# Shaping a minibinder against a DUF1508 protein

A histidine sits in a loop of the target, between a phenylalanine and a threonine, just ahead of a helix rich in small side chains. That loop, the helix face and a second, polar loop make up most of the binding site on this DUF1508 domain-containing protein from Chitinophaga. The binder is a helical miniprotein of 90 residues that meets the site mainly through its third and fourth helices.

Target sequence: MCKFVIKTGKHHQLFFDLKTDDGTVLITSDAFHTKAACNSGIEALKAVARDDNKFERMKAATEHYYFTVKGSNGKQIAKSVLFPTPAERNAAIKSIEAEAHDAAVVEE

Starting binder: MRLLARFIRFLIRELKKAKNKKEALRAIKIVKDLVRKNRLTGPYVKELMAMADAFEEYVDTAKDFEKAKRQMVRDLEDFLEDVEEYIRNQ

Backbone model:
């Protein structure tokens, strides 16, 4: 099961991680100035998480794999961490598609 | 920043009045257009625009419009408080 974890970073900025039960981070957000914007980012990700068409499978120049998640307007909602293989990236996408909509949100 | 707070208050008011997804989406689009046409900039403006994009996304997919509306209003009210606090401290 995935969960969203809201964290406070340096300079009192906020971000969220989407994590698996074993603590593996699949997505780390950009920084937000407000908790409301951070929560809205989580809500947007939940809203599209079941739609495979919103996931764009990517390869970094360093032979690391990742994905981005796009909203219906074409703007990027989220970017994943780097995965060493396409299989691991694809498995992460499948987990998010199955679990993120109903994932709990916790604050650290 | 005062103009931004006015636009946030307008959006809260219009969302509270909205009876369906179409009215909510119209209100969101109006505010996005007002921000753009008035050339507002800054981190709070960027975050309002990101929230508006997120609202459009989940209002469109919501099965319970009234619940989605209440959540949007709550998020905007919390955001407005942060903006108003910033204004008071200038």
């Amino acid at each position: 099961m995935c969960k969203f974890v809201i964290k406070t970073g340096k300079h009192h900025q906020l971000f969220f991680d989407l994590k698996t039960d074993d603590g593996t981070v699949l997505i780390t957000s950009d920084a937000f100035h407000t908790k409301a914007a951070c929560n809205s980012g989580i809500e947007a990700l939940k809203a599209v998480a079941r739609d495979d068409n919103k996931f764009e499978r990517m390869k970094a120049a360093t032979e690391h794999y990742y994905f981005t998640v796009k909203g219906s307007n074409g703007k990027q909602i989220a970017k994943s961490v780097l995965f060493p293989t396409p299989a691991e990236r694809n498995a992460a996408i499948k987990s998010i598609e199955a679990e993120a909509h109903d994932a709990a949100v916790v604050e650290e | 920043m005062r103009l931004l707070a006015r636009f946030i208050r307008f959006l809260i008011r219009e969302l509270k009045k909205a009876k369906n997804k179409k009215e909510a989406l119209r209100a969101i689009k109006i505010v996005k257009d007002l921000v753009r046409k008035n050339r507002l900039t800054g981190p709070y403006v960027k975050e309002l625009m990101a929230m508006a994009d997120a609202f459009e996304e989940y209002v469109d997919t919501a099965k319970d419009f009234e619940k989605a509306k209440r959540q949007m209003v709550r998020d905007l009210e919390d955001f407005l408080e942060d903006v108003e606090e910033y204004i008071r401290n200038q």

None of these binders has been made or tested, so every structure and outcome is computed rather than measured. Each variant is compared with the reference, the best design so far, and an edit carries forward only when its variant becomes the new reference.

## E47S

Binder Glu47, on helix 3, rests against the target's Phe32, His33 and Ala37 and hydrogen-bonds to the backbone and side chains of His33 and Thr34. What happens with serine in its place?

Result: Computed binding goes down sharply, and the model finds no reliable placement for the binder. A neutral hydroxyl is probably a poor substitute for a carboxylate at this loop.

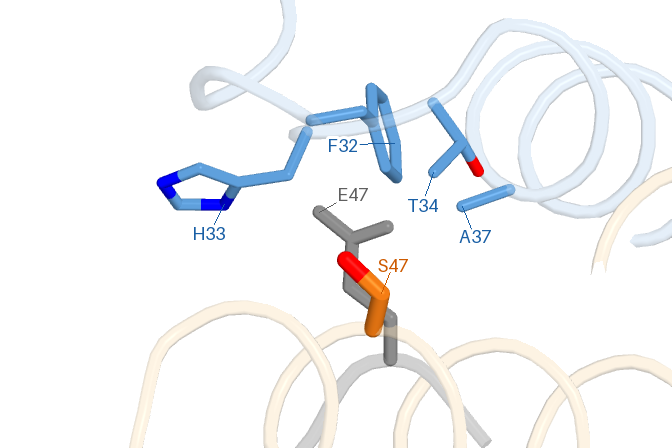
E47S, with the old side chain in gray, the new one in orange, and target Phe32, His33, Thr34 and Ala37 in blue. Here and below, any dashes link polar atoms that lie close in one sampled model; only those that persist from model to model count as bonds in the text.

## F55L

Binder Phe55, also on helix 3, only grazes the target's Ser40. How does the smaller leucine fare?

Result: The variant underperforms badly in silico and has no dependable binding mode. So faint a contact does not explain the loss. The ring may instead support the binder's own helix packing.

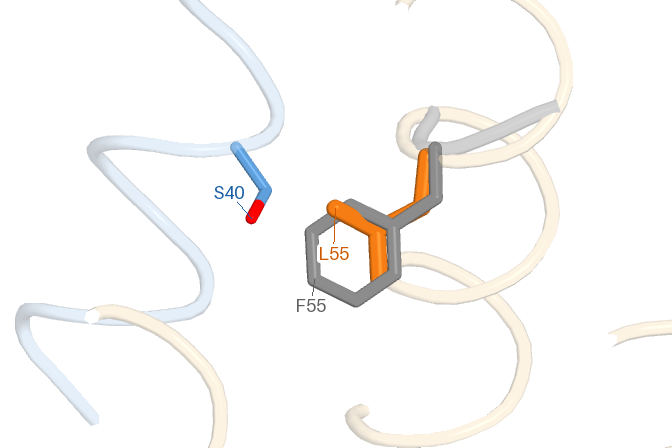
F55L overlaid on the reference pose, beside target Ser40.

## E47R

Binder Glu47 offers a negative charge to the target's His33 and Thr34. What does a long, positive arginine do there?

Result: The edit is predicted to destabilize the complex severely, leaving its geometry uncertain. Arginine donates hydrogen bonds, whereas the loop's backbone NH groups likely need an acceptor.

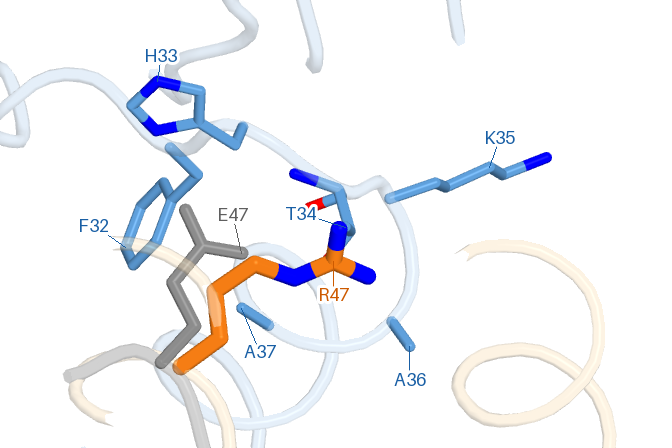
E47R overlaid on the reference pose, with the target stretch from Phe32 to Ala37.

## R36M

Binder Arg36, on helix 2, lies near the target's Lys75, another positive charge. Does an uncharged methionine make a difference?

Result: Computed binding is essentially unchanged, and the starting design remains the reference. Met36 removes the pairing of like charges but makes no lasting contact with the target. The repulsion is probably weak, as it often is between flexible side chains in water.

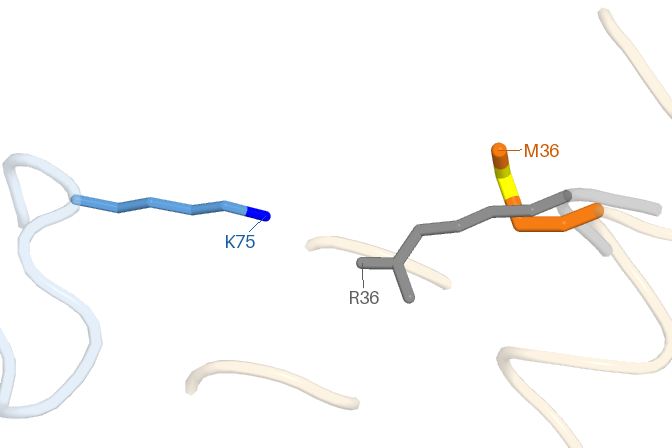
R36M and target Lys75.

## T61Y

Binder Thr61, on helix 3, just brushes the target's Ala47. What comes of placing a bulky tyrosine here?

Result: Computed binding goes up, and the T61Y variant becomes the reference. Tyr61 lies against target Ala47 and hydrogen-bonds to target Lys54, while binder Arg36 is no longer close to target Lys75. The ring plausibly covers nonpolar surface that threonine hardly reaches, with its hydroxyl free to find a polar partner.

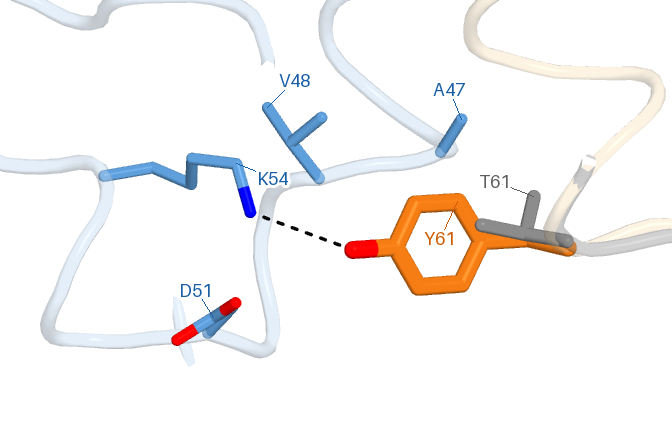
T61Y among target Ala47, Val48, Asp51 and Lys54.

## E47K

With Tyr61 in place, binder Glu47 still hydrogen-bonds to the target's His33 and Thr34. How does the loop respond to lysine?

Result: Lysine is predicted to be very harmful, and no trustworthy complex emerges. Like arginine, it reverses the charge and probably presents a donor to groups that are donors themselves.

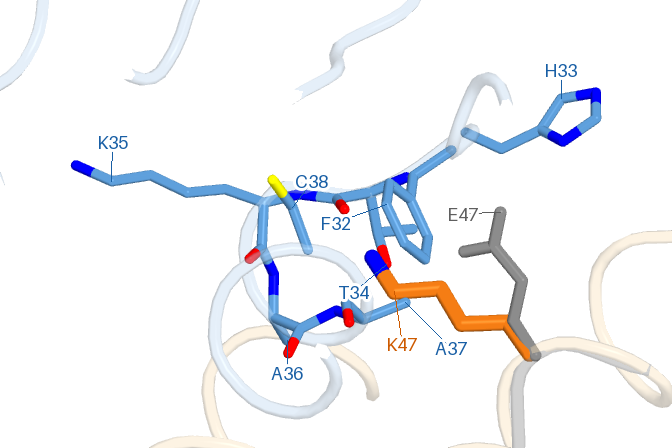
E47K superimposed on the reference pose, with the target stretch from Phe32 to Cys38.

## F79K

Binder Phe79, on helix 4, leans on the target's Thr34 and Ala36. What if its ring becomes a lysine chain?

Result: Computed binding falls steeply, with no clear docking arrangement. The flat ring likely shields the methyl groups of those target residues, a job poorly suited to a flexible chain whose charged tip needs water.

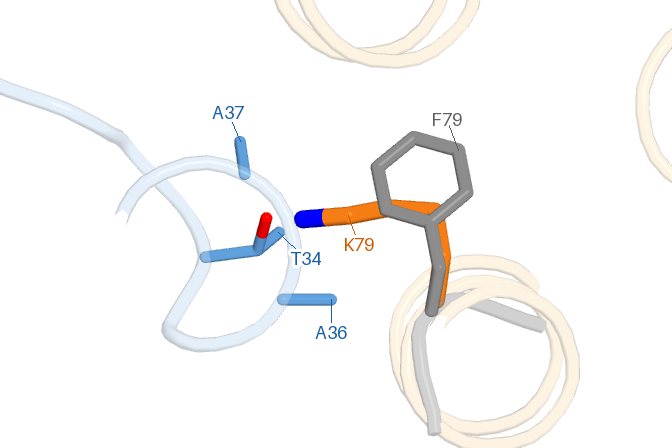
F79K overlaid on the reference pose, near target Thr34, Ala36 and Ala37.

## M51T

Binder Met51 stretches from helix 3 across the target's Ala36, Ala37 and Ser40. Can threonine take its place?

Result: This variant falls far behind the reference in silico and cannot be placed with confidence. Small target side chains probably leave room that a long, pliable methionine fills. Threonine has less reach and is also less favorable in a helix.

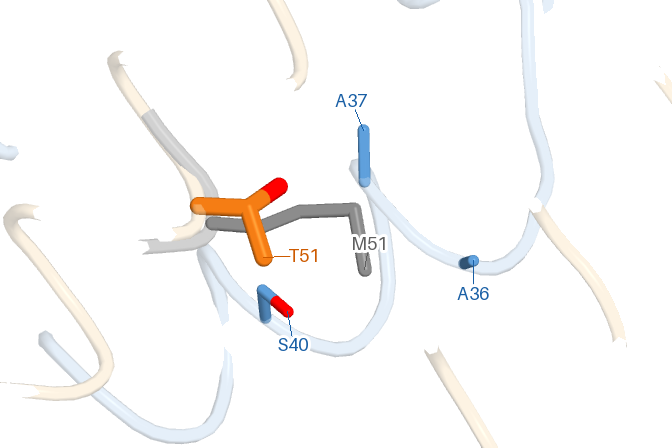
M51T superimposed on the reference pose, facing target Ala36, Ala37 and Ser40.

## E47T

Binder Glu47 combines hydrogen bonds to the target loop with packing against target Phe32, His33 and Ala37. How does threonine, with both a hydroxyl and a methyl group, compare?

Result: A large destabilization is predicted, and the binder's position is unresolved. As with serine, the likely trouble is that a hydroxyl cannot reproduce charged hydrogen bonds.

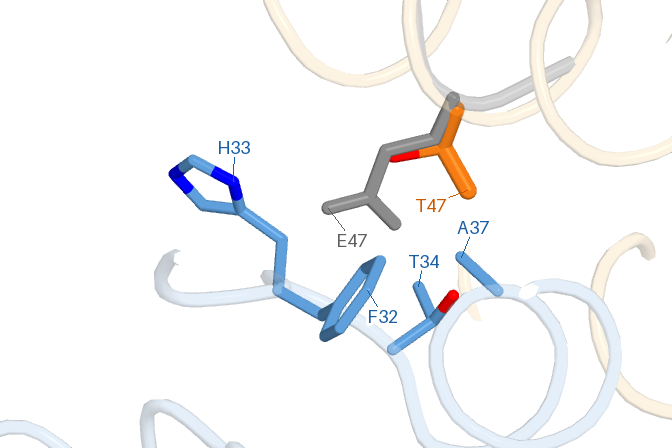
E47T overlaid on the reference pose, with target Phe32, His33, Thr34 and Ala37.

## E47N

Binder Glu47 meets the target's His33 and Thr34 through its carboxylate oxygens. What happens with asparagine, whose amide also offers an oxygen?

Result: Computed binding drops heavily, and no convincing bound structure appears. Being able to accept a hydrogen bond seems insufficient, which suggests that the negative charge matters.

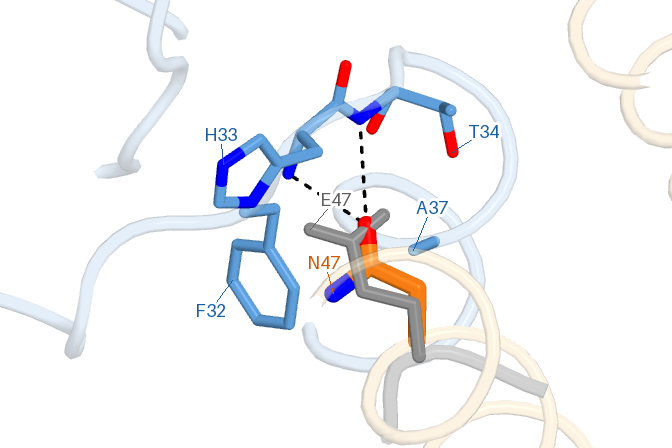
E47N beside target Phe32, His33, Thr34 and Ala37.

## F79T

Binder Phe79 covers the target's Thr34 and Ala36. How does a small, uncharged threonine do there?

Result: The edit is predicted to be highly harmful, leaving the binding mode in doubt. Since lysine and threonine both fare poorly, unwanted charge cannot be the whole explanation. Loss of the broad nonpolar ring is the likelier common cause.

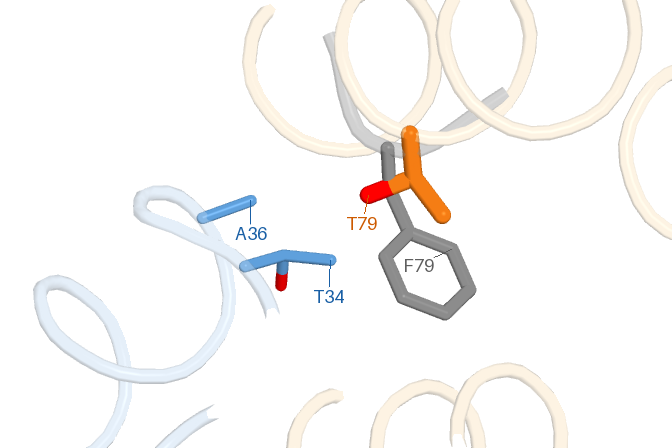
F79T with target Thr34 and Ala36.

## D82L

Binder Asp82, on helix 4, sits against the target's Thr34. What is the effect of leucine, which is similarly branched but nonpolar?

Result: The variant strongly underperforms in silico, with no well-defined complex. The packing contact alone does not account for this. Aspartate may suit a partly exposed edge, or help to steady the binder itself.

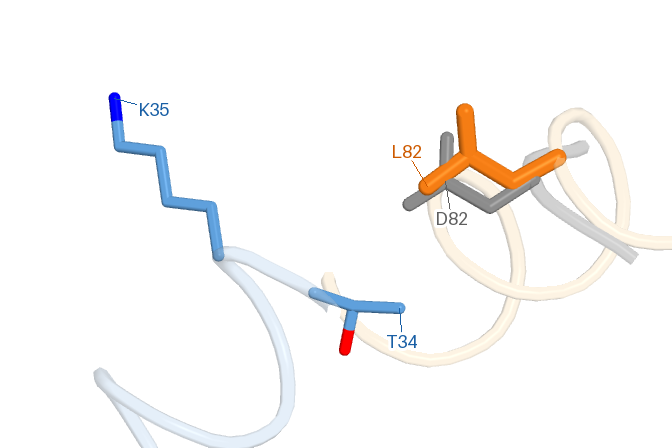
D82L next to target Thr34 and Lys35.

## E47V

Besides its hydrogen bonds, binder Glu47 makes close contact with the target's Phe32, His33 and Ala37. How does valine, which offers only packing, perform?

Result: Computed binding plunges, and the model cannot settle on a pose. Valine would probably cover polar loop atoms without replacing the hydrogen bonds they could make to water.

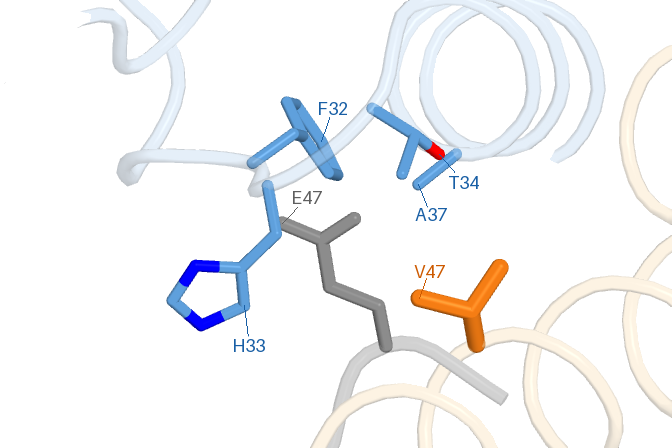
E47V facing target Phe32, His33, Thr34 and Ala37.

## E57T

Binder Glu57, on helix 3, touches the target's Val48, Gly71 and Ser72 and hydrogen-bonds to both the backbone and side chain of Ser72. What follows from shortening it to threonine?

Result: The edit is predicted to stabilize the complex greatly, making T61Y/E57T the reference. Thr57 nestles against target Ala44 and Gly71 and keeps the bond to the Ser72 backbone. Binder Asp53 and Glu56 pick up hydrogen bonds to target Asn73.

A compact side chain may let helix 3 sit more snugly against this second loop. That apparently outweighs other shifts, as binder Lys32 comes near the like-charged target Lys75 and binder Glu47 loses its bond to the side chain of target His33.

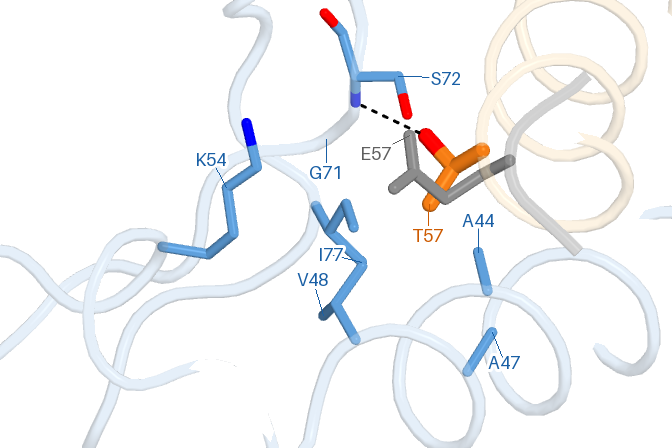
E57T amid target residues including Ala44, Val48, Gly71 and Ser72.

## Q71L

Binder Gln71, on helix 4, has no consistent contact with the target. Does leucine change the picture?

Result: The edit is predicted to be harmless but brings no clear gain, so it is not kept. Leu71 does reach target Glu43, though nonpolar contact with a charged residue probably earns little.

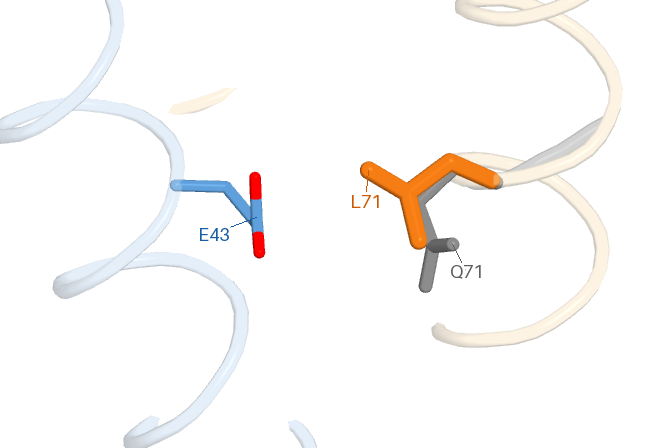
Q71L and target Glu43.

## E47D

Binder Glu47 now bonds to the backbone of target His33 and Thr34 and to the Thr34 side chain, while touching Phe32, His33 and Ala37. What happens with aspartate, one carbon shorter?

Result: The variant outperforms the reference in silico, and T61Y/E57T/E47D takes over. Asp47 keeps those hydrogen bonds and the packing with His33 and Ala37, giving up only Phe32. Binder Lys32 is also no longer near target Lys75. The shorter chain may hold the same carboxylate in place with less flexibility to lose on binding.

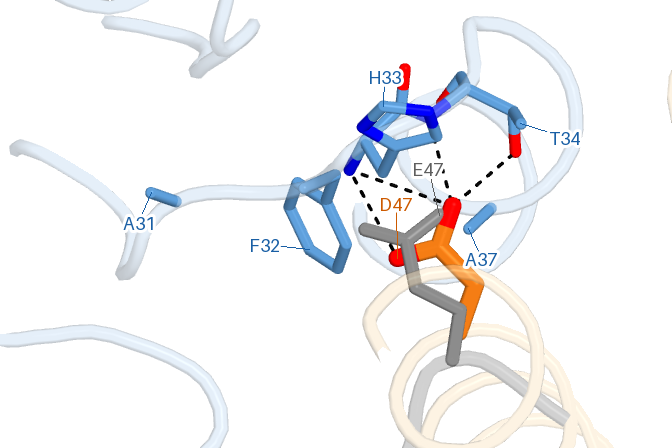
E47D with target Ala31, Phe32, His33, Thr34 and Ala37.

## Q71L alongside Asp47

Binder Gln71 still lacks a regular partner on the target. Does leucine behave differently now that the binder carries Asp47?

Result: Computed binding stays about level, and Gln71 is retained. Leu71 again lies against target Glu43, so in both backgrounds an added contact brings no clear predicted benefit.

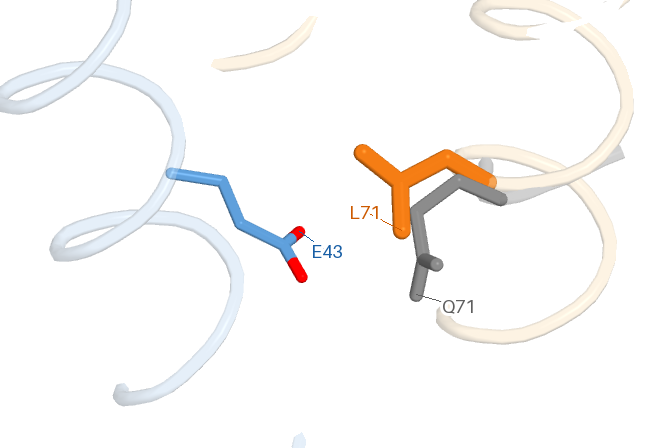
Q71L beside target Glu43.

## D47L

Binder Asp47 hydrogen-bonds to the target's His33 and Thr34 and touches His33 and Ala37. What does leucine, with a similar outline and no charge, do here?

Result: Leucine is predicted to weaken the complex drastically, and no credible pose remains. Shape alone seems unable to stand in for the carboxylate.

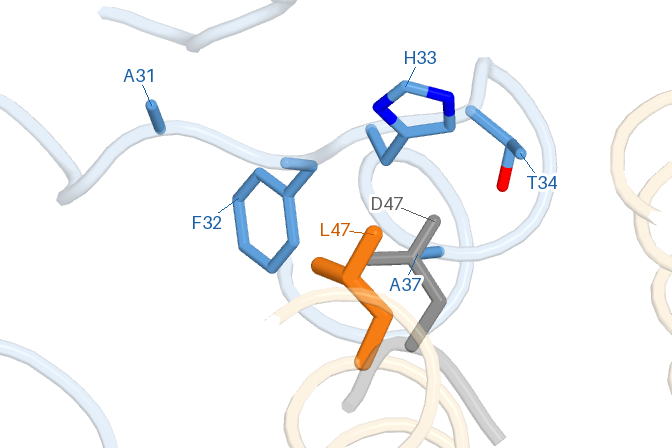
D47L near target Ala31, Phe32, His33, Thr34 and Ala37.

## T61Y/E57T/E47D

The best design of the series carries T61Y/E57T/E47D. It far outperforms the start in silico, and its interface is predicted with confidence.

Final binder: MRLLARFIRFLIRELKKAKNKKEALRAIKIVKDLVRKNRLTGPYVKDLMAMADAFETYVDYAKDFEKAKRQMVRDLEDFLEDVEEYIRNQ

In this model, binder Tyr61 contacts the target's Ala47, Val48, Asp51 and Lys54, and its hydrogen bond goes to Asp51 instead of Lys54. Binder Asp60 bonds to target Ser72, and binder Asp75 to target Ser40. Target Lys75 forms a salt bridge with binder Asp53 and has binder Arg36 nearby, as it does in the starting design.

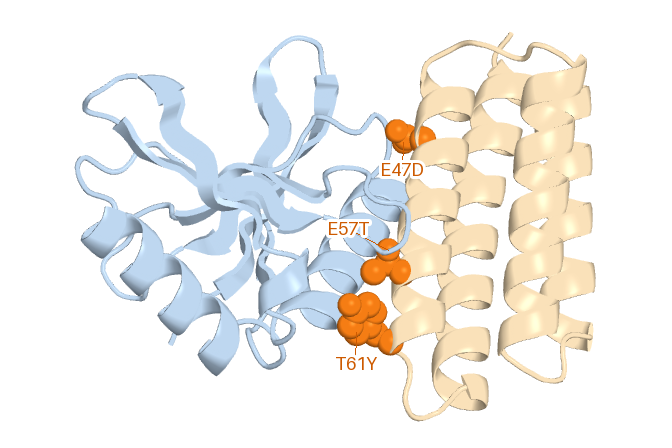
The whole final complex, with the target in pale blue, the binder in pale orange and the side chains that differ from the start as orange spheres.

## What this target wants from a binder

The predictions favor a carboxylate at binder position 47, facing the target's His33 and Thr34. Aspartate ranks above glutamate, and every neutral or positive replacement tried ranks far lower.

Along the target helix, they favor large side chains over small ones: binder Met51 across Ala36, Ala37 and Ser40, binder Phe79 over Thr34 and Ala36, and binder Tyr61 on Ala47. Beside the target's Gly71 and Ser72 the preference reverses, and a compact threonine at binder position 57 does much better than glutamate while keeping the backbone hydrogen bond.

The edits to avoid, by these predictions, are removing the binder's negative charge at 47, putting threonine at 51 or 79 or lysine at 79, and swapping Phe55 or Asp82 for leucine, however modest their contacts look. Removing the charge at binder position 36 or adding a nonpolar contact at 71 is expected to make little difference.